# Reshaping a minibinder against a MarR family regulator

The target is a DNA-binding transcriptional regulator of the MarR family from Bacillota, possibly just one domain of it.

Target sequence: MHKKPTSCYCLKLRRTTGNLTRFYDKMLEPSEVTVSQYGLLLNISKAENGSLRELADMAELDRSTLARNIKPLIKKRLVCDTKADGARDSKLVLTRDGEKTLLQAAGLWSKAQEKIKEALGENGIIELEKMLKALEAL

Starting minibinder, 65 residues: SDRSFLKKFLEKNSGFKNPDDLIAKLAEIFYAQYQRLADSGSPDDVDKFFKRYRRLAKLLSRILQ

Predicted starting complex, target first:
Amino acid sequence: MHKKPTSCYCLKLRRTTGNLTRFYDKMLEPSEVTVSQYGLLLNISKAENGSLRELADMAELDRSTLARNIKPLIKKRLVCDTKADGARDSKLVLTRDGEKTLLQAAGLWSKAQEKIKEALGENGIIELEKMLKALEAL
Amino acid sequence: SDRSFLKKFLEKNSGFKNPDDLIAKLAEIFYAQYQRLADSGSPDDVDKFFKRYRRLAKLLSRILQ
Repeated sequence: MHKKPTSCYCLKLRRTTGNLTRFYDKMLEPSEVTVSQYGLLLNISKAENGSLRELADMAELDRSTLARNIKPLIKKRLVCDTKADGARDSKLVLTRDGEKTLLQAAGLWSKAQEKIKEALGENGIIELEKMLKALEAL
Repeated sequence: SDRSFLKKFLEKNSGFKNPDDLIAKLAEIFYAQYQRLADSGSPDDVDKFFKRYRRLAKLLSRILQ
């Protein structure tokens, strides 16, 4: 065995979440974005004004964390800031490449979703959602 | 019309309960169209294509809210 099993529910969930993230990132590999980056592109596409405040609220992140996560997307030319000269807040929008990447990544993400549904079955998904809701209520 | 398209889309995909799954299915349909358009379409055609996608995705999100 490569690892010792643990009885700690928190550590079990952290390991499972890490494995699940890697699975999604592998499925998204052809789009060259991670599942986290796909989520940011999607939020930018849905945003009303594209400010860091709006996007941070949508992502449930603070503004500094969001700004750090946006930088790679700007560097890849998937996102650009169309802030008017002298404006205080950013106005983030998808570039044409960002829109194409969003569409491609969404299809790959959908296939990852199908794999999870196959692995757990319909009843398994229902039970998972119940367990997650119960833990969030603590 | 956009509303007519989304009505048929929702009927065809009535088994999906998660809004994000439905939005991803819409994106998948549009990505297949984009791949053909990118080879032969003008910049104006591509721009109109993405404007239509964004409009449909926002409308769908509002319907599912």

The site is mostly helical and centres on the target's R96 to K117, with a second stretch from Y38 to A47 alongside. Hydrophobic L103 and W109 and the small A106 and G107 lie between charged residues: R96, E99 and K100 at one end, E114 and K117 at the other. The binder meets this surface with helices 2 and 3.

All structures and effects described here come from computation, and none has been measured in an experiment. Each round changes the incumbent, the best design so far, and its changes carry forward only if the variant ranks higher.

## Round 1: F16L and F50M

With F16L in a binder loop and F50M in helix 3, the design ranks lower. Residue 16 only grazes the target's K117 in either form. F50 lies against the target's R96, E99, K100 and L103, whereas methionine keeps just E99 and L103. Losing the broad ring is a plausible cause, though the two changes are not tested separately.

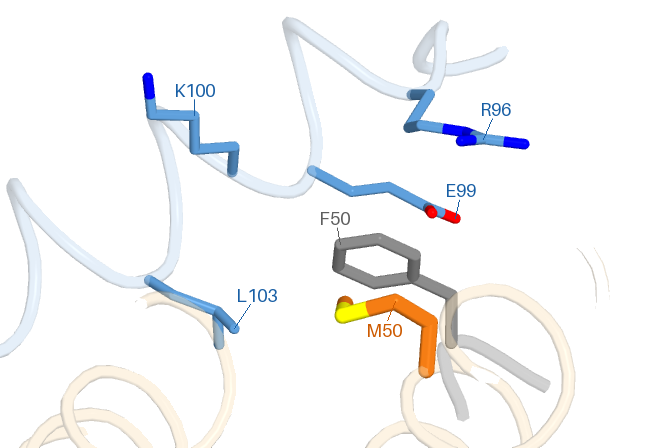
F50M beside target R96, E99, K100 and L103, with the old side chain in gray, the new one in orange and target residues in blue. Dashes in these pictures mark polar contacts in a single prediction; only those that persist from model to model count as bonds in the text.

## Round 2: E28D

E28D, in helix 2, is predicted to be tolerated, with about the same rank, so the incumbent stays. The shorter acid still rests on the target's G107 but gives up the salt bridge to K111, which suggests that this bridge contributes little.

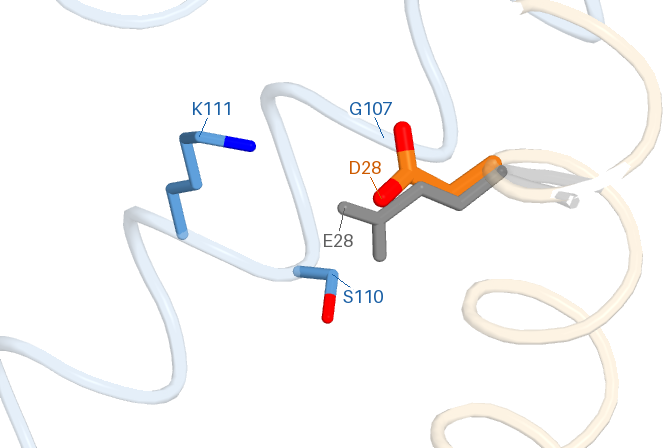
E28D with target residues G107, S110 and K111.

## Round 3: K25D and R54Q

Pairing K25D in helix 2 with R54Q in helix 3 lowers predicted affinity. Residue 25 hardly meets the target's S110 before or after. R54 packs against the target's E99 and forms a salt bridge with it, while neutral glutamine offers only a hydrogen bond. The lost charge pair may matter, although the charge reversal at 25 could contribute too.

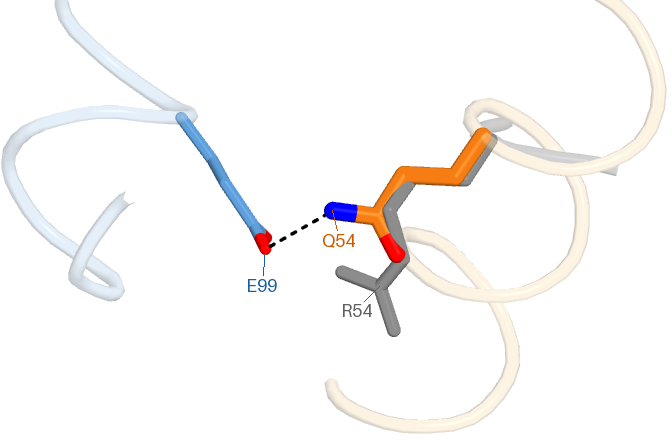
R54Q next to the target's E99.

## Round 4: D21E and V46I

With D21E in helix 2 and V46I in helix 3, the modelled interface improves, and both changes carry forward. Glutamate keeps aspartate's packing on the target's W109, hydrogen bond to Q113 and salt bridge with K117, and its longer chain also lies against Q113. Isoleucine, like valine, leans on the target's R96. Each change adds a carbon while preserving the chemistry, perhaps giving a closer fit, but neither can be credited alone.

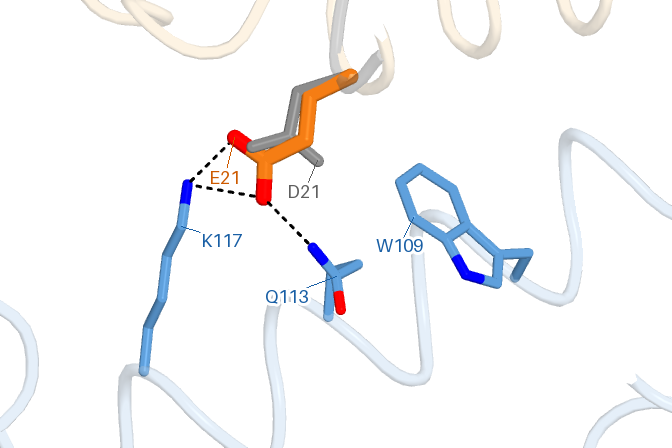
D21E among target residues W109, Q113 and K117.

## Round 5: A24M

A24M, in helix 2, is predicted to be severely damaging. Alanine's methyl group nestles against the target's A106 and W109. Methionine keeps W109 but leaves A106 and reaches Y38 and L42. Binder I23 and F30 gain contacts, while E21, A27 and E28 lose their packing on the target's W109, L103 and G107, respectively. The larger side chain seems to lever helix 2 out of position.

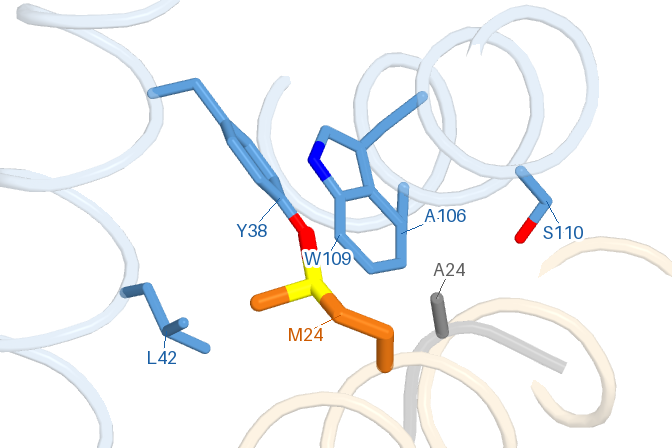
A24M with target Y38, L42, A106, W109 and S110.

## Round 6: S61V

S61V, in helix 3, leaves predicted affinity about the same and is not kept. Serine only brushes the target's K46, and valine has no consistent partner, as one might expect of a position at the fringe of the interface.

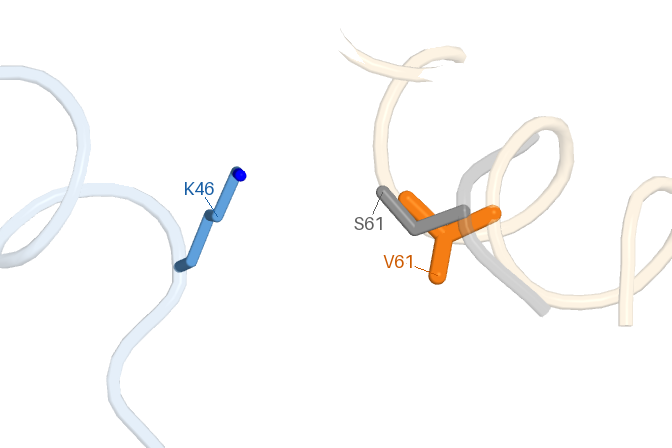
S61V and the target's K46.

## Round 7: F49Y and K58S

The helix 3 pair F49Y and K58S is predicted to bind worse. F49 has a marginal contact with the target's L103, as K58 does with S45 and A47, and neither replacement holds a steady contact. Such faint interactions do not readily explain the drop.

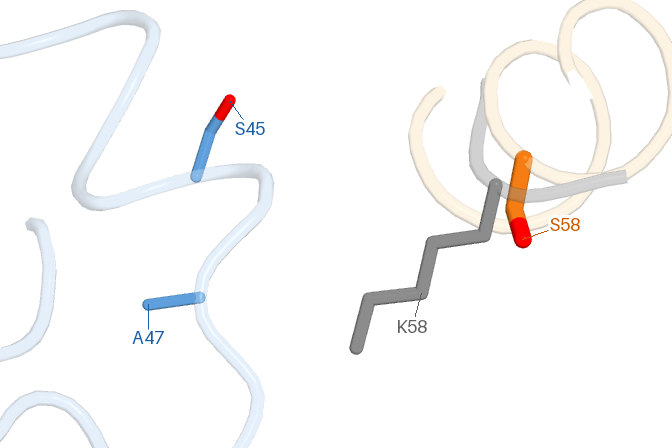
K58S with target residues S45 and A47.

## Round 8: A27W and R54H

A27W in helix 2 and R54H in helix 3 together rank far lower. Alanine touches the target's L103, and tryptophan spreads over L42, L102 and A106 as well. Histidine packs against the target's E99 and hydrogen bonds to it, but the salt bridge is gone. Binder F30 and F49 gain contact with L103, while I46 leaves the target's R96 and F50 leaves K100 and L103. The bulky ring may displace existing packing, though its effect cannot be separated from the lost charge.

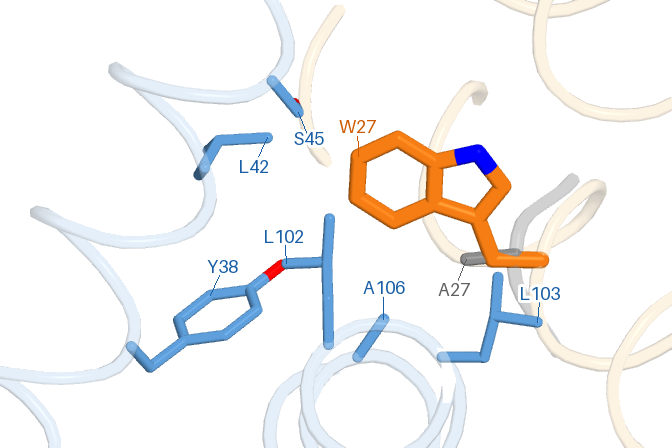
A27W amid target Y38, L42, S45, L102, L103 and A106.

## Round 9: D20V and Y53L

With D20V in helix 2 and Y53L in helix 3, the modelled interface deteriorates sharply. D20 only skims the target's K46 and W109, whereas valine packs against W109. Leucine keeps tyrosine's contact with the target's L103, which binder F49 now touches too. However, binder I46 parts from the target's R96, and E28 sits near the like-charged target residue E114. A shifted fit could be responsible, arising from either change.

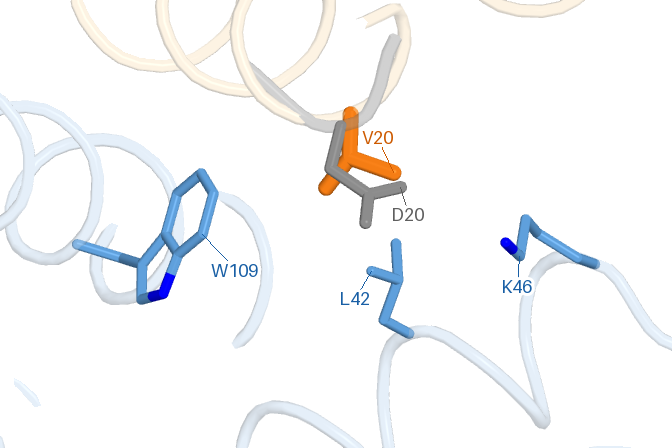
D20V alongside target L42, K46 and W109.

## Round 10: Y53F

Y53F is predicted to be advantageous and joins the incumbent. Removing the hydroxyl leaves the ring on the target's L103. Elsewhere, binder F30 gains packing on L103, and E28 gains a hydrogen bond to the target's S110. A wholly nonpolar ring probably suits this hydrophobic patch better and lets its neighbours settle.

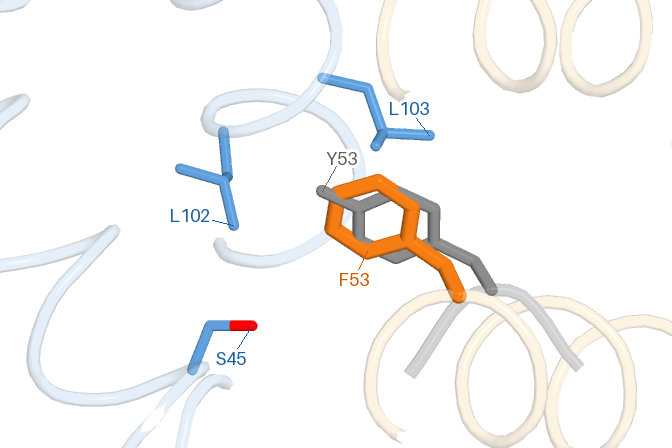
Y53F with target residues S45, L102 and L103.

## Round 11: E21N and F53Y

Predicted affinity is much lower with E21N and the reversion F53Y. Asparagine retains the contact with the target's W109 and the hydrogen bond to Q113, but cannot form the salt bridge with K117. Tyrosine stays on L103, yet the contacts gained in round 10 vanish, along with binder P43's backbone hydrogen bond to the target's R96. The reversion presumably explains part of the fall, and the missing negative charge may add to it.

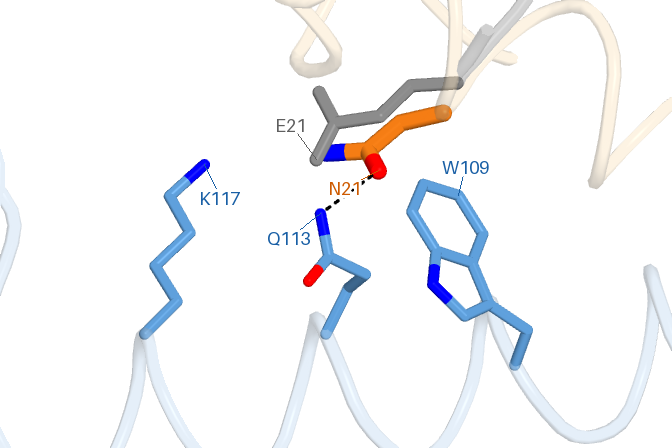
E21N beside target W109, Q113 and K117.

## Round 12: E28I and P43D

The variant with E28I in helix 2 and P43D in helix 3 is predicted to bind better and becomes the incumbent. Isoleucine still covers the target's G107 but drops the hydrogen bond to S110, which binder K25 takes over. Aspartate keeps proline's backbone hydrogen bond to the target's R96 and adds packing and a salt bridge. An acid facing arginine and a nonpolar group over glycine both make chemical sense, though their separate shares are unknown.

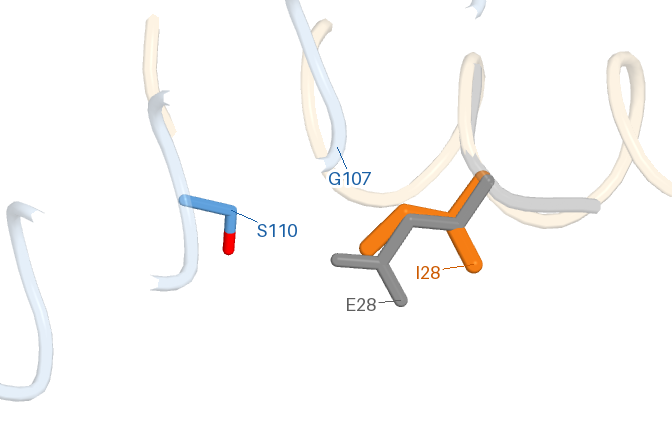
E28I with the target's G107 and S110.

## Round 13: D43M and I46R

D43M and I46R, both in helix 3, are predicted to be damaging as a pair. Methionine touches the target's R96 without aspartate's salt bridge or backbone hydrogen bond. Arginine at 46 replaces packing on R96 with a nearby positive charge. Other contacts rearrange too, but trading attraction for repulsion is the simplest reading.

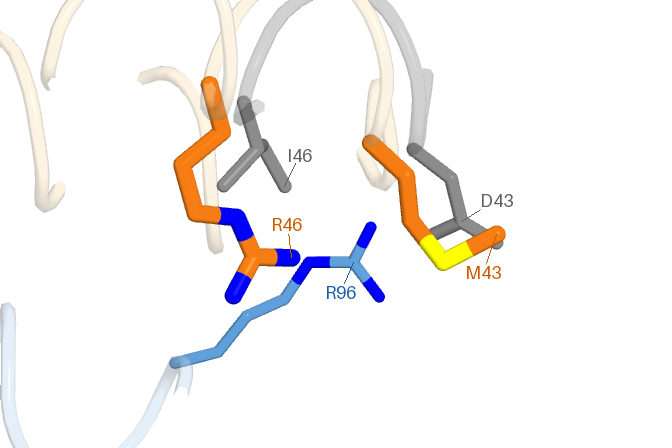
D43M and I46R around the target's R96.

## Round 14: F53M

F53M ranks far lower. Methionine still meets the target's L103 and also reaches E99, but binder K25, Y31 and D43 lose interactions with the target's S110, K100 and R96, respectively. A flexible chain may not brace the interface as a flat ring does, which would also fit the leucine variant in round 9.

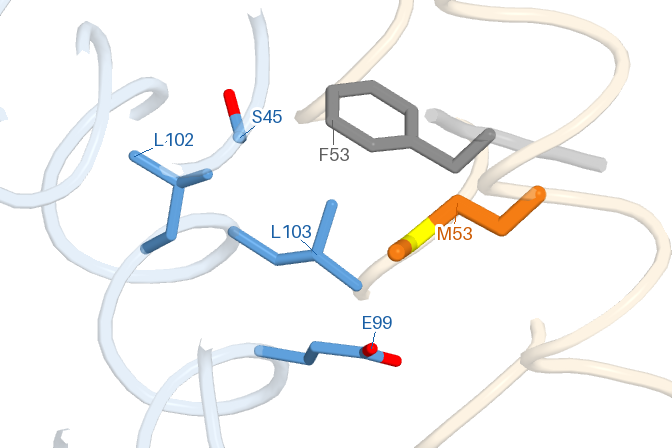
F53M among target S45, E99, L102 and L103.

## Round 15: Y31F

Y31F, in helix 2, ranks about level with the incumbent, which keeps its tyrosine. Both rings lie against the target's K100, L103 and Q104, so the hydroxyl appears dispensable. Unlike at position 53, removing it brings no evident gain.

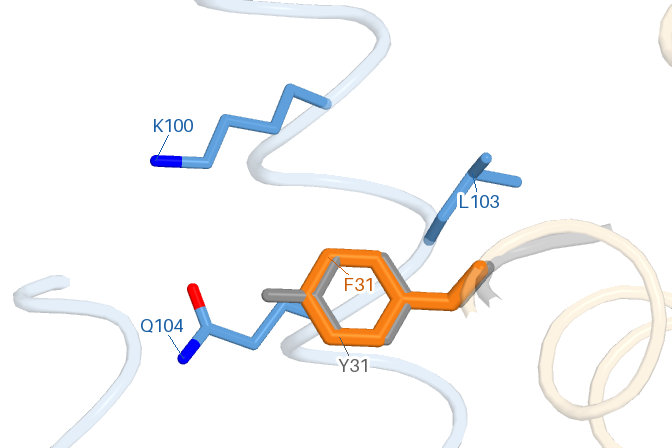
Y31F with target residues K100, L103 and Q104.

## Round 16: A24K and Y31W

The design carrying A24K and Y31W is predicted to bind much worse. Like methionine before it, lysine at 24 keeps the target's W109 but exchanges A106 for Y38 and L42. Tryptophan at 31 holds L103 and Q104 but loses K100. Despite some new packing elsewhere, binder E21 loses its interactions with the target's W109, Q113 and K117. Crowding at 24 is a likely contributor given round 5, while tryptophan's own effect is unresolved.

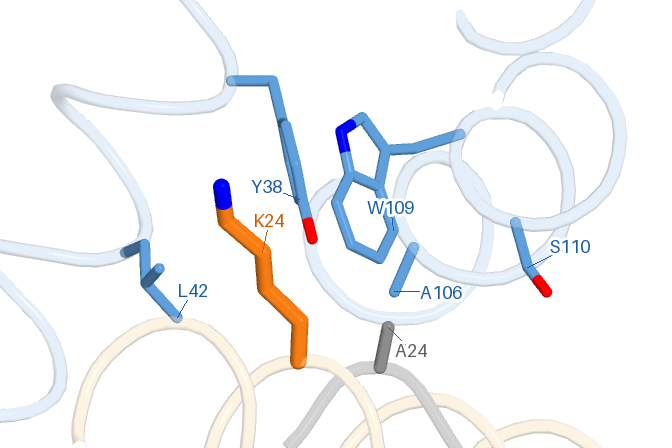
A24K with target Y38, L42, A106, W109 and S110.

## Round 17: R54Y

R54Y lowers predicted affinity. Tyrosine packs against the target's S45 and E99 and hydrogen bonds to E99, replacing arginine's salt bridge. Binder K25 also loses its hydrogen bond to the target's S110, and D43 loses part of its hold on R96. This single change suggests that a neutral hydrogen bond donor cannot fully stand in for arginine.

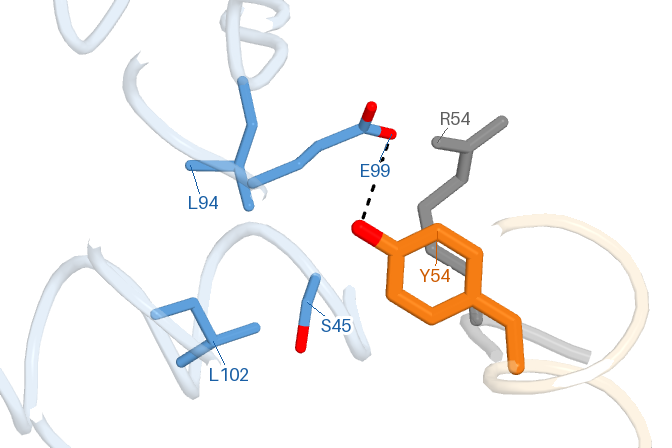
R54Y beside target S45, L94, E99 and L102.

## Round 18: F30M and R54K

With F30M in helix 2 and R54K in helix 3, the modelled interface deteriorates greatly. Methionine gives up the ring's contact with the target's L103. Lysine, although positive, makes no bridge to the target's E99 and merely grazes S45. Binder F49 picks up L103, while Y31 and D43 lose some packing. Arginine's reach and forked tip may matter as well as its charge, but the lost ring at 30 could also account for much of the drop.

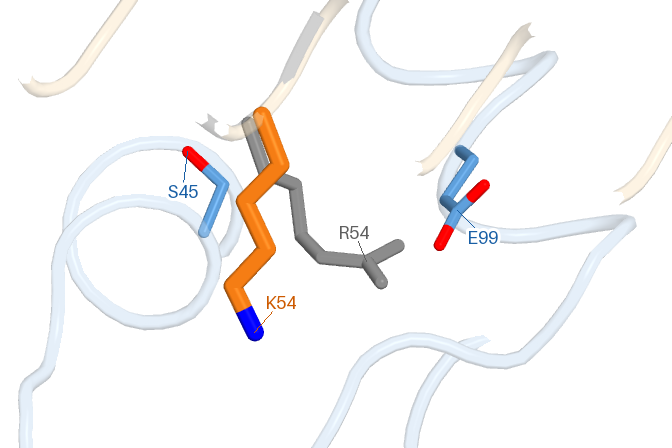
R54K with the target's S45 and E99.

## Round 19: A24I

A24I is predicted to be highly damaging. Alanine fits against the target's A106 and W109, but with isoleucine no reliable bound arrangement emerges, so there are no new contacts to interpret. The result is consistent with too little room for a larger side chain.

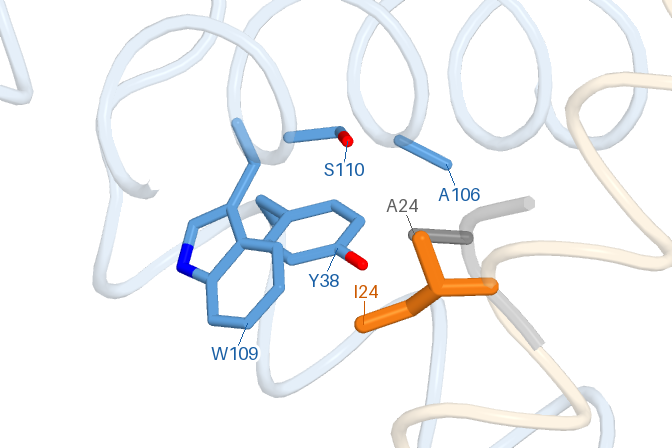
A24I with target Y38, A106, W109 and S110.

## The final design

The best design is the incumbent from round 12, which carries D21E, E28I, P43D, V46I and Y53F. It ranks far higher than the start, and its interface is predicted with confidence.

Final sequence: SDRSFLKKFLEKNSGFKNPDELIAKLAIIFYAQYQRLADSGSDDDIDKFFKRFRRLAKLLSRILQ

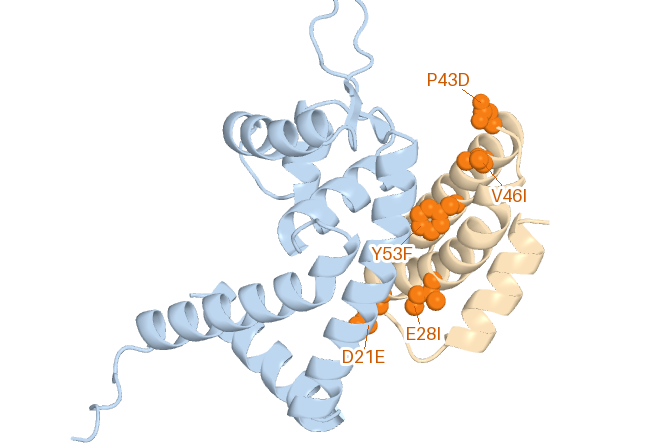
The whole final complex, with the target in pale blue, the binder in pale orange and side chains that differ from the start as orange spheres.

## What this target wants from a binder

The predictions favor a nonpolar cluster around the target's L103, built from binder A27, F30, Y31, F50 and F53. Phenylalanine does best of the residues tried at 53, and either tyrosine or phenylalanine serves at 31. Support for keeping A27, F30 and F50 comes from paired changes and is less certain. Position 24, facing the target's A106 and W109, favors alanine over every larger residue tried.

Around that core, the predictions favor complementary charges: glutamate at 21 for the target's K117, aspartate at 43 for R96 and arginine at 54 for E99. Isoleucines at 28 and 46 fit against the target's G107 and R96, though neither is tested alone.

The modelled results argue against bulk at 24, flexible replacements for the core rings, positive charge near the target's R96 and giving up the binder's R54. A larger side chain that reaches more of the target often disturbs contacts elsewhere, so each change is best judged across the whole interface.